Scientist: The target is a DUF4939 domain-containing protein from Pleosporales, possibly just one domain of it: MSDTPMNTPNETSSSRTKVARPDLFHGDRHKLEDWILQFDLFFRFEDEKVDPTNRGLLMASYMRGTAATWIKPYLNKYMDDNDDDDDVKRMFEDHPTFKDKLRQQL

The starting nanobody, numbered sequentially along its chain, is: QVKLEESGGGLVQAGGSLRLSCAASGSDFKPLRWGWFRQAPGKEREFVADIGDGSVGYYYADSVKGRFTIYRDNYKNTVYLQMNSLKPEDTAVYYCNALDWIDWEDYWGQGTQVTVSS

Structure prediction before any mutation:
Amino acid sequence: MSDTPMNTPNETSSSRTKVARPDLFHGDRHKLEDWILQFDLFFRFEDEKVDPTNRGLLMASYMRGTAATWIKPYLNKYMDDNDDDDDVKRMFEDHPTFKDKLRQQL
Amino acid sequence: QVKLEESGGGLVQAGGSLRLSCAASGSDFKPLRWGWFRQAPGKEREFVADIGDGSVGYYYADSVKGRFTIYRDNYKNTVYLQMNSLKPEDTAVYYCNALDWIDWEDYWGQGTQVTVSS
Repeated sequence: MSDTPMNTPNETSSSRTKVARPDLFHGDRHKLEDWILQFDLFFRFEDEKVDPTNRGLLMASYMRGTAATWIKPYLNKYMDDNDDDDDVKRMFEDHPTFKDKLRQQL
Repeated sequence: QVKLEESGGGLVQAGGSLRLSCAASGSDFKPLRWGWFRQAPGKEREFVADIGDGSVGYYYADSVKGRFTIYRDNYKNTVYLQMNSLKPEDTAVYYCNALDWIDWEDYWGQGTQVTVSS
């Protein structure tokens, strides 16, 4: 009837340690460094899947509550055709800058 | 307002395959991430897979790596979950989730039942 299912897993070529999905971040400053560490570990073991210049966007996608409220104006500028804000572009595209901004503002 | 609708669930024998679809409807939908979650009876909802736009990549739960594939068709505003080598442990209601850039809201579908018979 139907064809035999084809399984083409790309992950079988790696012997790296399995990494849990990072937690959502709600803006609790006491949890910030542990949350950054979760993503640093994720990027170290899954880095073929995320271009380094997009790590900030990935982390933003896990923000909720107060954290989301804080980042939303920056994200709106970045995603709109508002290309003139070099500071916002650098914030999202230079990962050390993104992490510094988190520590500074949250 | 975005609405998500899952389809493709059903009954399948162990070792079989299904493809789930989740289509978004509504104006100005720009997903940051799509995700699939599942909930078996008596268990907490668990993460299955997610996919960002082309720049943020994708991620799978360990229990499904090598068997499930998430992919998206931005032209159709649809995300898919190809499920191969299904096991009875995969039996659950599967939920689609999306985070929309425009309003920064998580949207959830109503769920589709997947039942894998031994």

Colleague: Every structure and binding change here is a computational prediction rather than an observation.

Scientist: What happens with leucine in place of both the nanobody's Arg33, in CDR1, and Trp101, in CDR3?

Colleague: The modelled interaction gets weaker. A positive charge and a large ring give way to aliphatic side chains, but neither design has a reliable placement on the target, so contacts cannot explain why. The starting design remains the template on which variants are built.

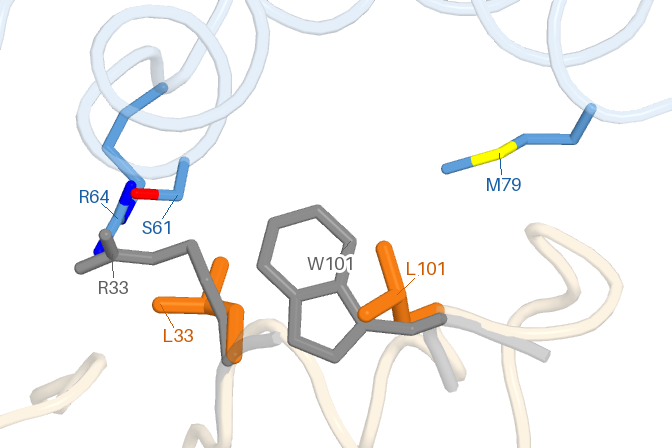
Leucine in place of Arg33 and Trp101, with target Ser61, Arg64 and Met79 and the old binder overlaid on the new pose; old side chains are gray, new ones orange and target residues blue. Only one of the repeated predictions is pictured each time, with dashes for its possible hydrogen bonds; the text goes by what most predictions agree on, which may be fewer bonds.

Scientist: And methionine in place of Leu32 in CDR1, with glycine in place of Val56 in CDR2?

Colleague: Predicted affinity falls. Methionine is more flexible than leucine and glycine frees the backbone, but the binding position stays too uncertain to blame either.

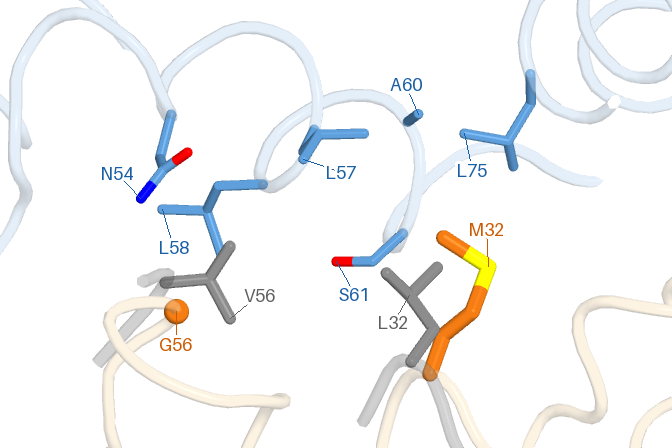
Methionine in place of Leu32 and glycine in place of Val56, with target Asn54, Leu57, Leu58 and Ser61.

Scientist: What about asparagine in place of both Arg33 and CDR2's Tyr59?

Colleague: That is computed to be unfavorable. Asparagine can form hydrogen bonds, though it lacks arginine's reach and tyrosine's ring. Again, no trustworthy interface emerges.

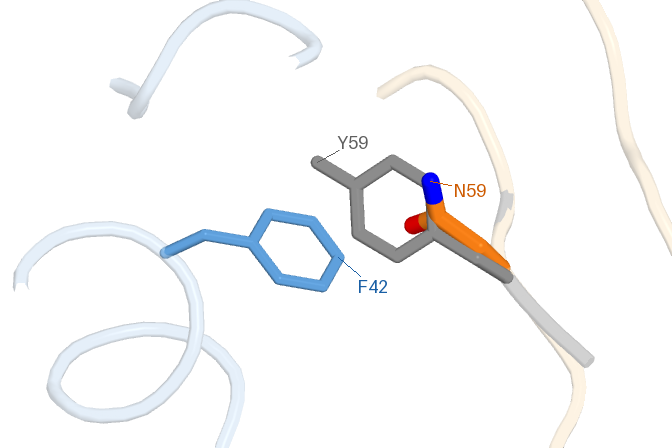
Asparagine in place of Tyr59, with target Phe42 and the old binder overlaid on the new pose.

Scientist: Suppose we put phenylalanine in place of Asp50 in CDR2 and arginine in place of Asp106 in CDR3?

Colleague: The variant is less likely to bind, by the model. It loses two negative charges and gains a positive one, but with its placement unresolved, an electrostatic explanation is only a guess.

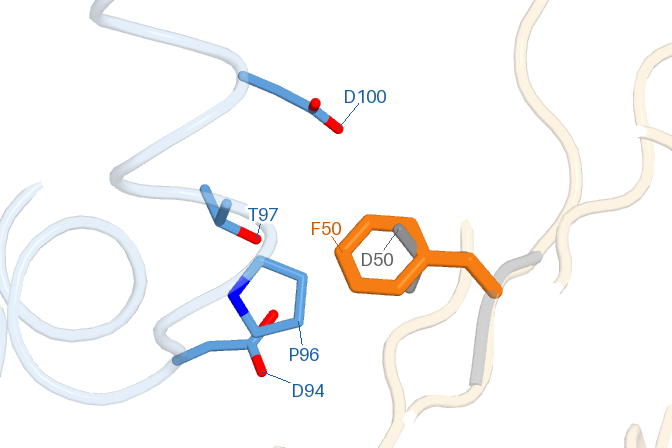
Phenylalanine in place of Asp50, with target Asp94, Pro96, Thr97 and Asp100 and the old binder overlaid on the new pose.

Scientist: How does methionine in place of Leu32 fare alongside leucine in place of Trp101?

Colleague: The pair is predicted to be damaging. Both positions stay hydrophobic, and the docking stays uncertain. Each replacement has now lost ground with two different partners, though neither is tested alone.

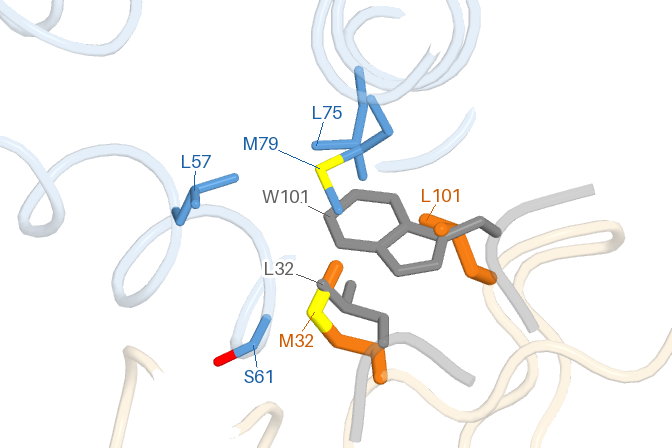
Methionine in place of Leu32 and leucine in place of Trp101, with target Leu57, Ser61, Leu75 and Met79.

Scientist: And glutamine in place of Arg33, with phenylalanine in place of CDR3's Trp104?

Colleague: Binding is predicted to weaken. Glutamine keeps polarity without charge, and phenylalanine offers a smaller ring with no hydrogen-bond donor. There are no dependable contacts to compare.

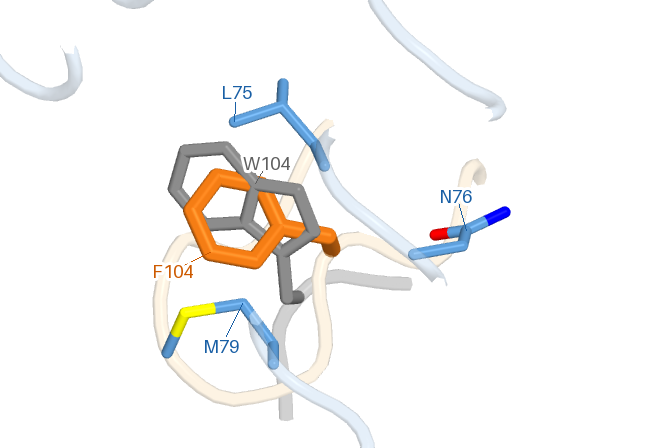
Phenylalanine in place of Trp104, with target Leu75, Asn76 and Met79 and the old binder overlaid on the new pose.

Scientist: What does valine in place of Leu32 do, together with tyrosine in place of CDR3's Asp103?

Colleague: It lowers predicted affinity. One side chain shortens and the other trades an acid for a ring, without settling where the nanobody sits.

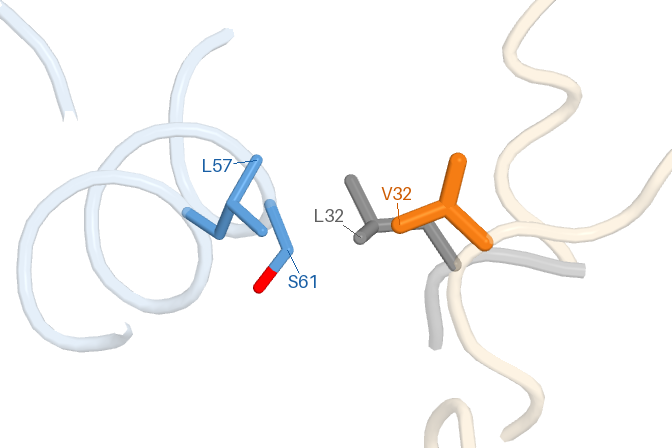
Valine in place of Leu32, with target Leu57 and Ser61.

Scientist: Within CDR2, what about isoleucine in place of Val56 and arginine in place of Tyr59?

Colleague: The computed effect is unfavorable. Both variants that remove Tyr59 fare worse, which may mean its ring is useful, but their ill-defined poses cannot confirm that.

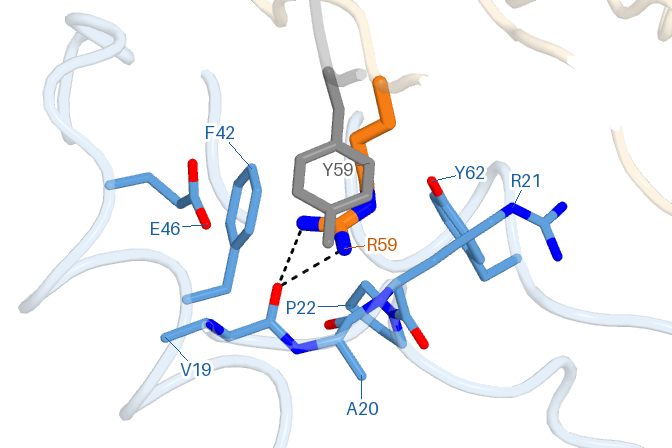
Arginine in place of Tyr59, with target Val19, Arg21, Phe42 and Tyr62.

Scientist: And phenylalanine in place of Arg33, with leucine in place of CDR2's Ser55?

Colleague: The modelled interaction weakens, and the added hydrophobic surface finds no definite site. Aliphatic, amide and aromatic substitutes for Arg33 have all accompanied losses, always with a second replacement.

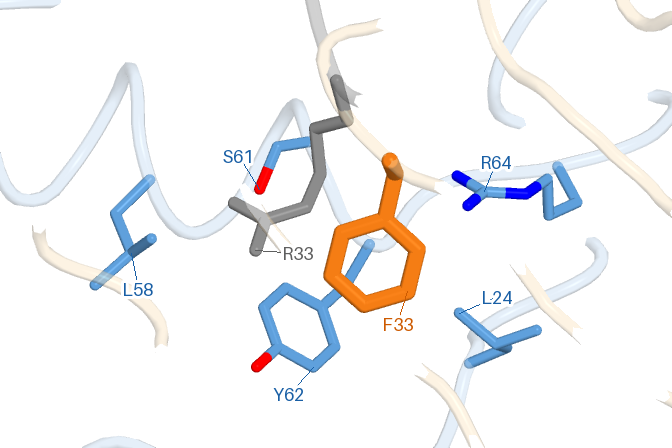
Phenylalanine in place of Arg33, with target Leu58, Ser61, Tyr62 and Arg64.

Scientist: How about serine in place of Tyr58 in CDR2 and isoleucine in place of Leu99 in CDR3?

Colleague: By the model, binding becomes less likely. One position loses a ring and the other moves its branch nearer the backbone. The pose is too doubtful to say which matters.

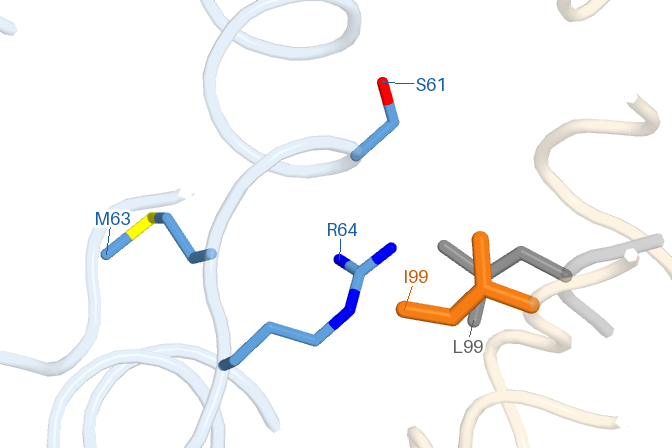
Isoleucine in place of Leu99, with target Ser61, Met63 and Arg64.

Scientist: What of glutamine in place of Tyr59 and arginine in place of Leu99?

Colleague: Predicted affinity drops. Both positions become more polar, but no credible docking offers an explanation, and the starting design is still the template.

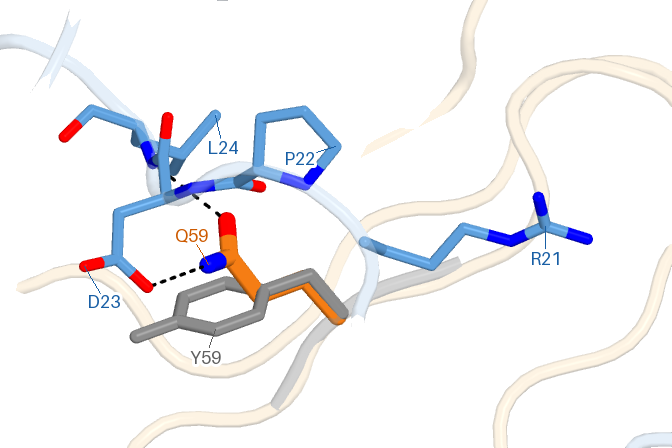
Glutamine in place of Tyr59, with target Arg21, Pro22, Asp23 and Leu24 and the old binder overlaid on the new pose.

Scientist: And phenylalanine in place of Leu99, with arginine in place of Ile102, both in CDR3?

Colleague: The modelled interaction gets stronger, and this becomes the template. The nanobody now has a defined position, with Phe99 resting against the target's helical Ser61 and the loop residue Arg64. A flat ring may cover that surface better than leucine, isoleucine or arginine. The nanobody's Arg102 makes no consistent contact, though it could still contribute.

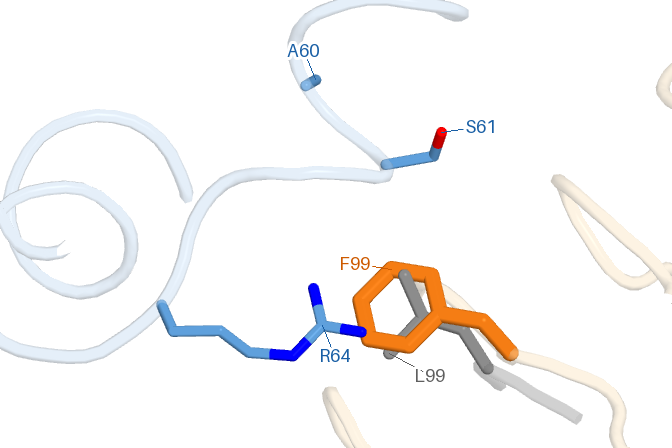
Phenylalanine in place of Leu99, with target Ala60, Ser61 and Arg64.

Scientist: From there, what about tyrosine in place of Gly57 in CDR2 and alanine in place of Trp104?

Colleague: That is predicted to be advantageous, so both carry forward. Gly57 offers a backbone hydrogen bond to the target's Lys49, whereas tyrosine lies against Lys49, Val50 and Leu58, a largely nonpolar patch suited to a ring. Trp104 hydrogen-bonds to the target's Met63 backbone and touches Ala68, Ile71, Lys72 and Leu75. Alanine keeps only Ala68 and Lys72.

The nanobody also shifts. Its Arg33 trades hydrogen bonds with target Ser61 for one with Tyr62, its Asp50 loses a hydrogen bond to that tyrosine, and its Asp106 comes against target Arg64. The new ring may outweigh the lost tryptophan, or the smaller alanine may allow better seating.

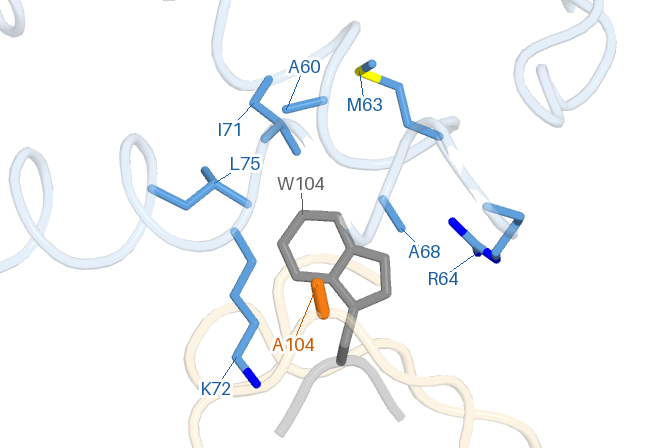
Tryptophan 104 changed to alanine, with target Met63, Ala68, Ile71, Lys72 and Leu75.

Scientist: What happens with isoleucine in place of Ser55 and serine in place of Asp103?

Colleague: Predicted affinity rises sharply, making this the template. Ser55 has no lasting contact, while isoleucine nestles against the target's helical Asn54 and Leu58, plausibly burying more hydrophobic surface. Position 103 only grazes target Lys72 either way. The pose moves again, returning the nanobody's Arg33 from target Tyr62 to the side chain and backbone of Ser61, and restoring Asp50's hydrogen bond to Tyr62.

Isoleucine is the more visible explanation, but neither replacement is isolated. Leucine at 55 was part of a weaker variant that also lacked Arg33, so context may matter.

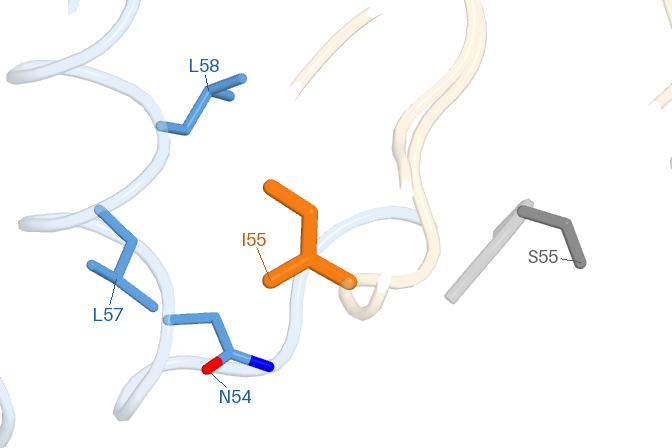
Isoleucine in place of Ser55, with target Asn54, Leu57 and Leu58 and the old binder overlaid on the new pose.

Scientist: And threonine in place of Tyr58, with glutamate in place of Asp106?

Colleague: These are predicted to be tolerated, with about the same binding, and the template stays. Tyr58 leans on the target's loop residues Pro9 and Lys49, which threonine does not hold. Glutamate keeps aspartate's packing and salt bridge with target Arg64, although the pose shifts and the nanobody's Phe99 loses touch with that arginine. Either acid seems to serve, and the ring at 58 looks dispensable here, unless the effects cancel.

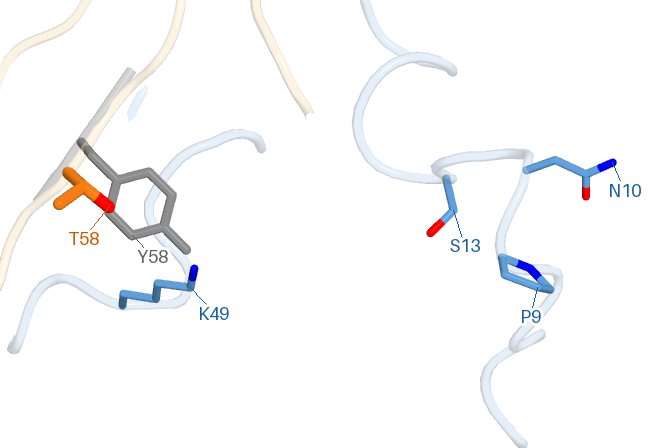
Threonine in place of Tyr58, with target Pro9, Asn10, Ser13 and Lys49.

Scientist: What about leucine in place of Tyr57 and tyrosine in place of Phe99?

Colleague: The modelled interaction gets much weaker, so neither is kept. In the template, Tyr57 touches the target's Phe42, Val50 and Leu58 and hydrogen-bonds to Tyr62. Leucine retains only Phe42 and Leu58. Phe99 meets target Ala60, Ser61, Arg64 and Leu75, while tyrosine keeps just Ser61 and Arg64, perhaps because its hydroxyl suits the nonpolar neighbors poorly.

The nanobody's Arg33 also loses both hydrogen bonds to target Ser61. Its move away from the like-charged target Arg21, and a new contact between nanobody Tyr59 and target Pro22, apparently do not compensate. Either replacement could drive the loss.

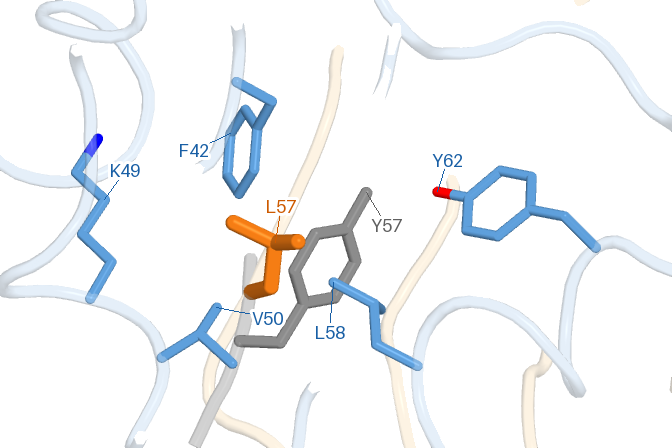
Leucine in place of Tyr57, with target Phe42, Val50, Leu58 and Tyr62.

Scientist: Which design comes out best overall?

Colleague: The template carrying Ile55, Tyr57, Phe99, Arg102, Ser103 and Ala104. It is predicted to bind far better than the start, with a confidently modelled interface: QVKLEESGGGLVQAGGSLRLSCAASGSDFKPLRWGWFRQAPGKEREFVADIGDGIVYYYYADSVKGRFTIYRDNYKNTVYLQMNSLKPEDTAVYYCNAFDWRSAEDYWGQGTQVTVSS

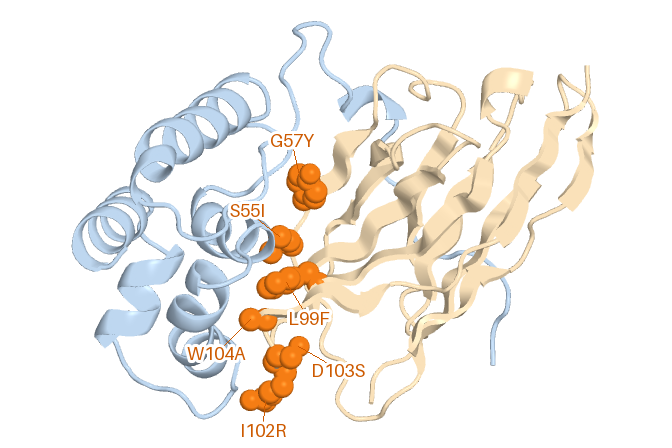
The whole final complex, with the target pale blue, the nanobody pale orange and side chains that differ from the start as orange spheres.

Scientist: So what does this target want from a binder?

Colleague: The predictions favor hydrophobic coverage of its helices, supported by hydrogen bonds. That means a branched side chain like Ile55 against target Leu58, tyrosine at 57 to reach both Phe42 and Tyr62, and phenylalanine at 99 across Ala60, Ser61 and Leu75. The nanobody's Leu32 covers target Leu57, and its Trp101 covers Leu75, Asn76 and Met79. A small residue suffices at 104.

Around that core, the model favors complementary charges: nanobody Asp50 with target Arg21, framework Asp62 with Lys18, either acid at 106 with Arg64, and Arg102 with Asp80. Arg102 also hydrogen-bonds to target Asn76. The nanobody's Tyr59 bonds to the backbone of target Val19 and Arg21, and its framework Phe47 rests on Arg21. Its Arg33 seems worth keeping for the bonds to Ser61, despite the target's nearby arginines.

With the caution that every replacement comes paired, the predictions argue against removing Arg33 or Tyr59, shrinking Trp101, stripping the acids at 50 and 106, or combining leucine at 57 with tyrosine at 99.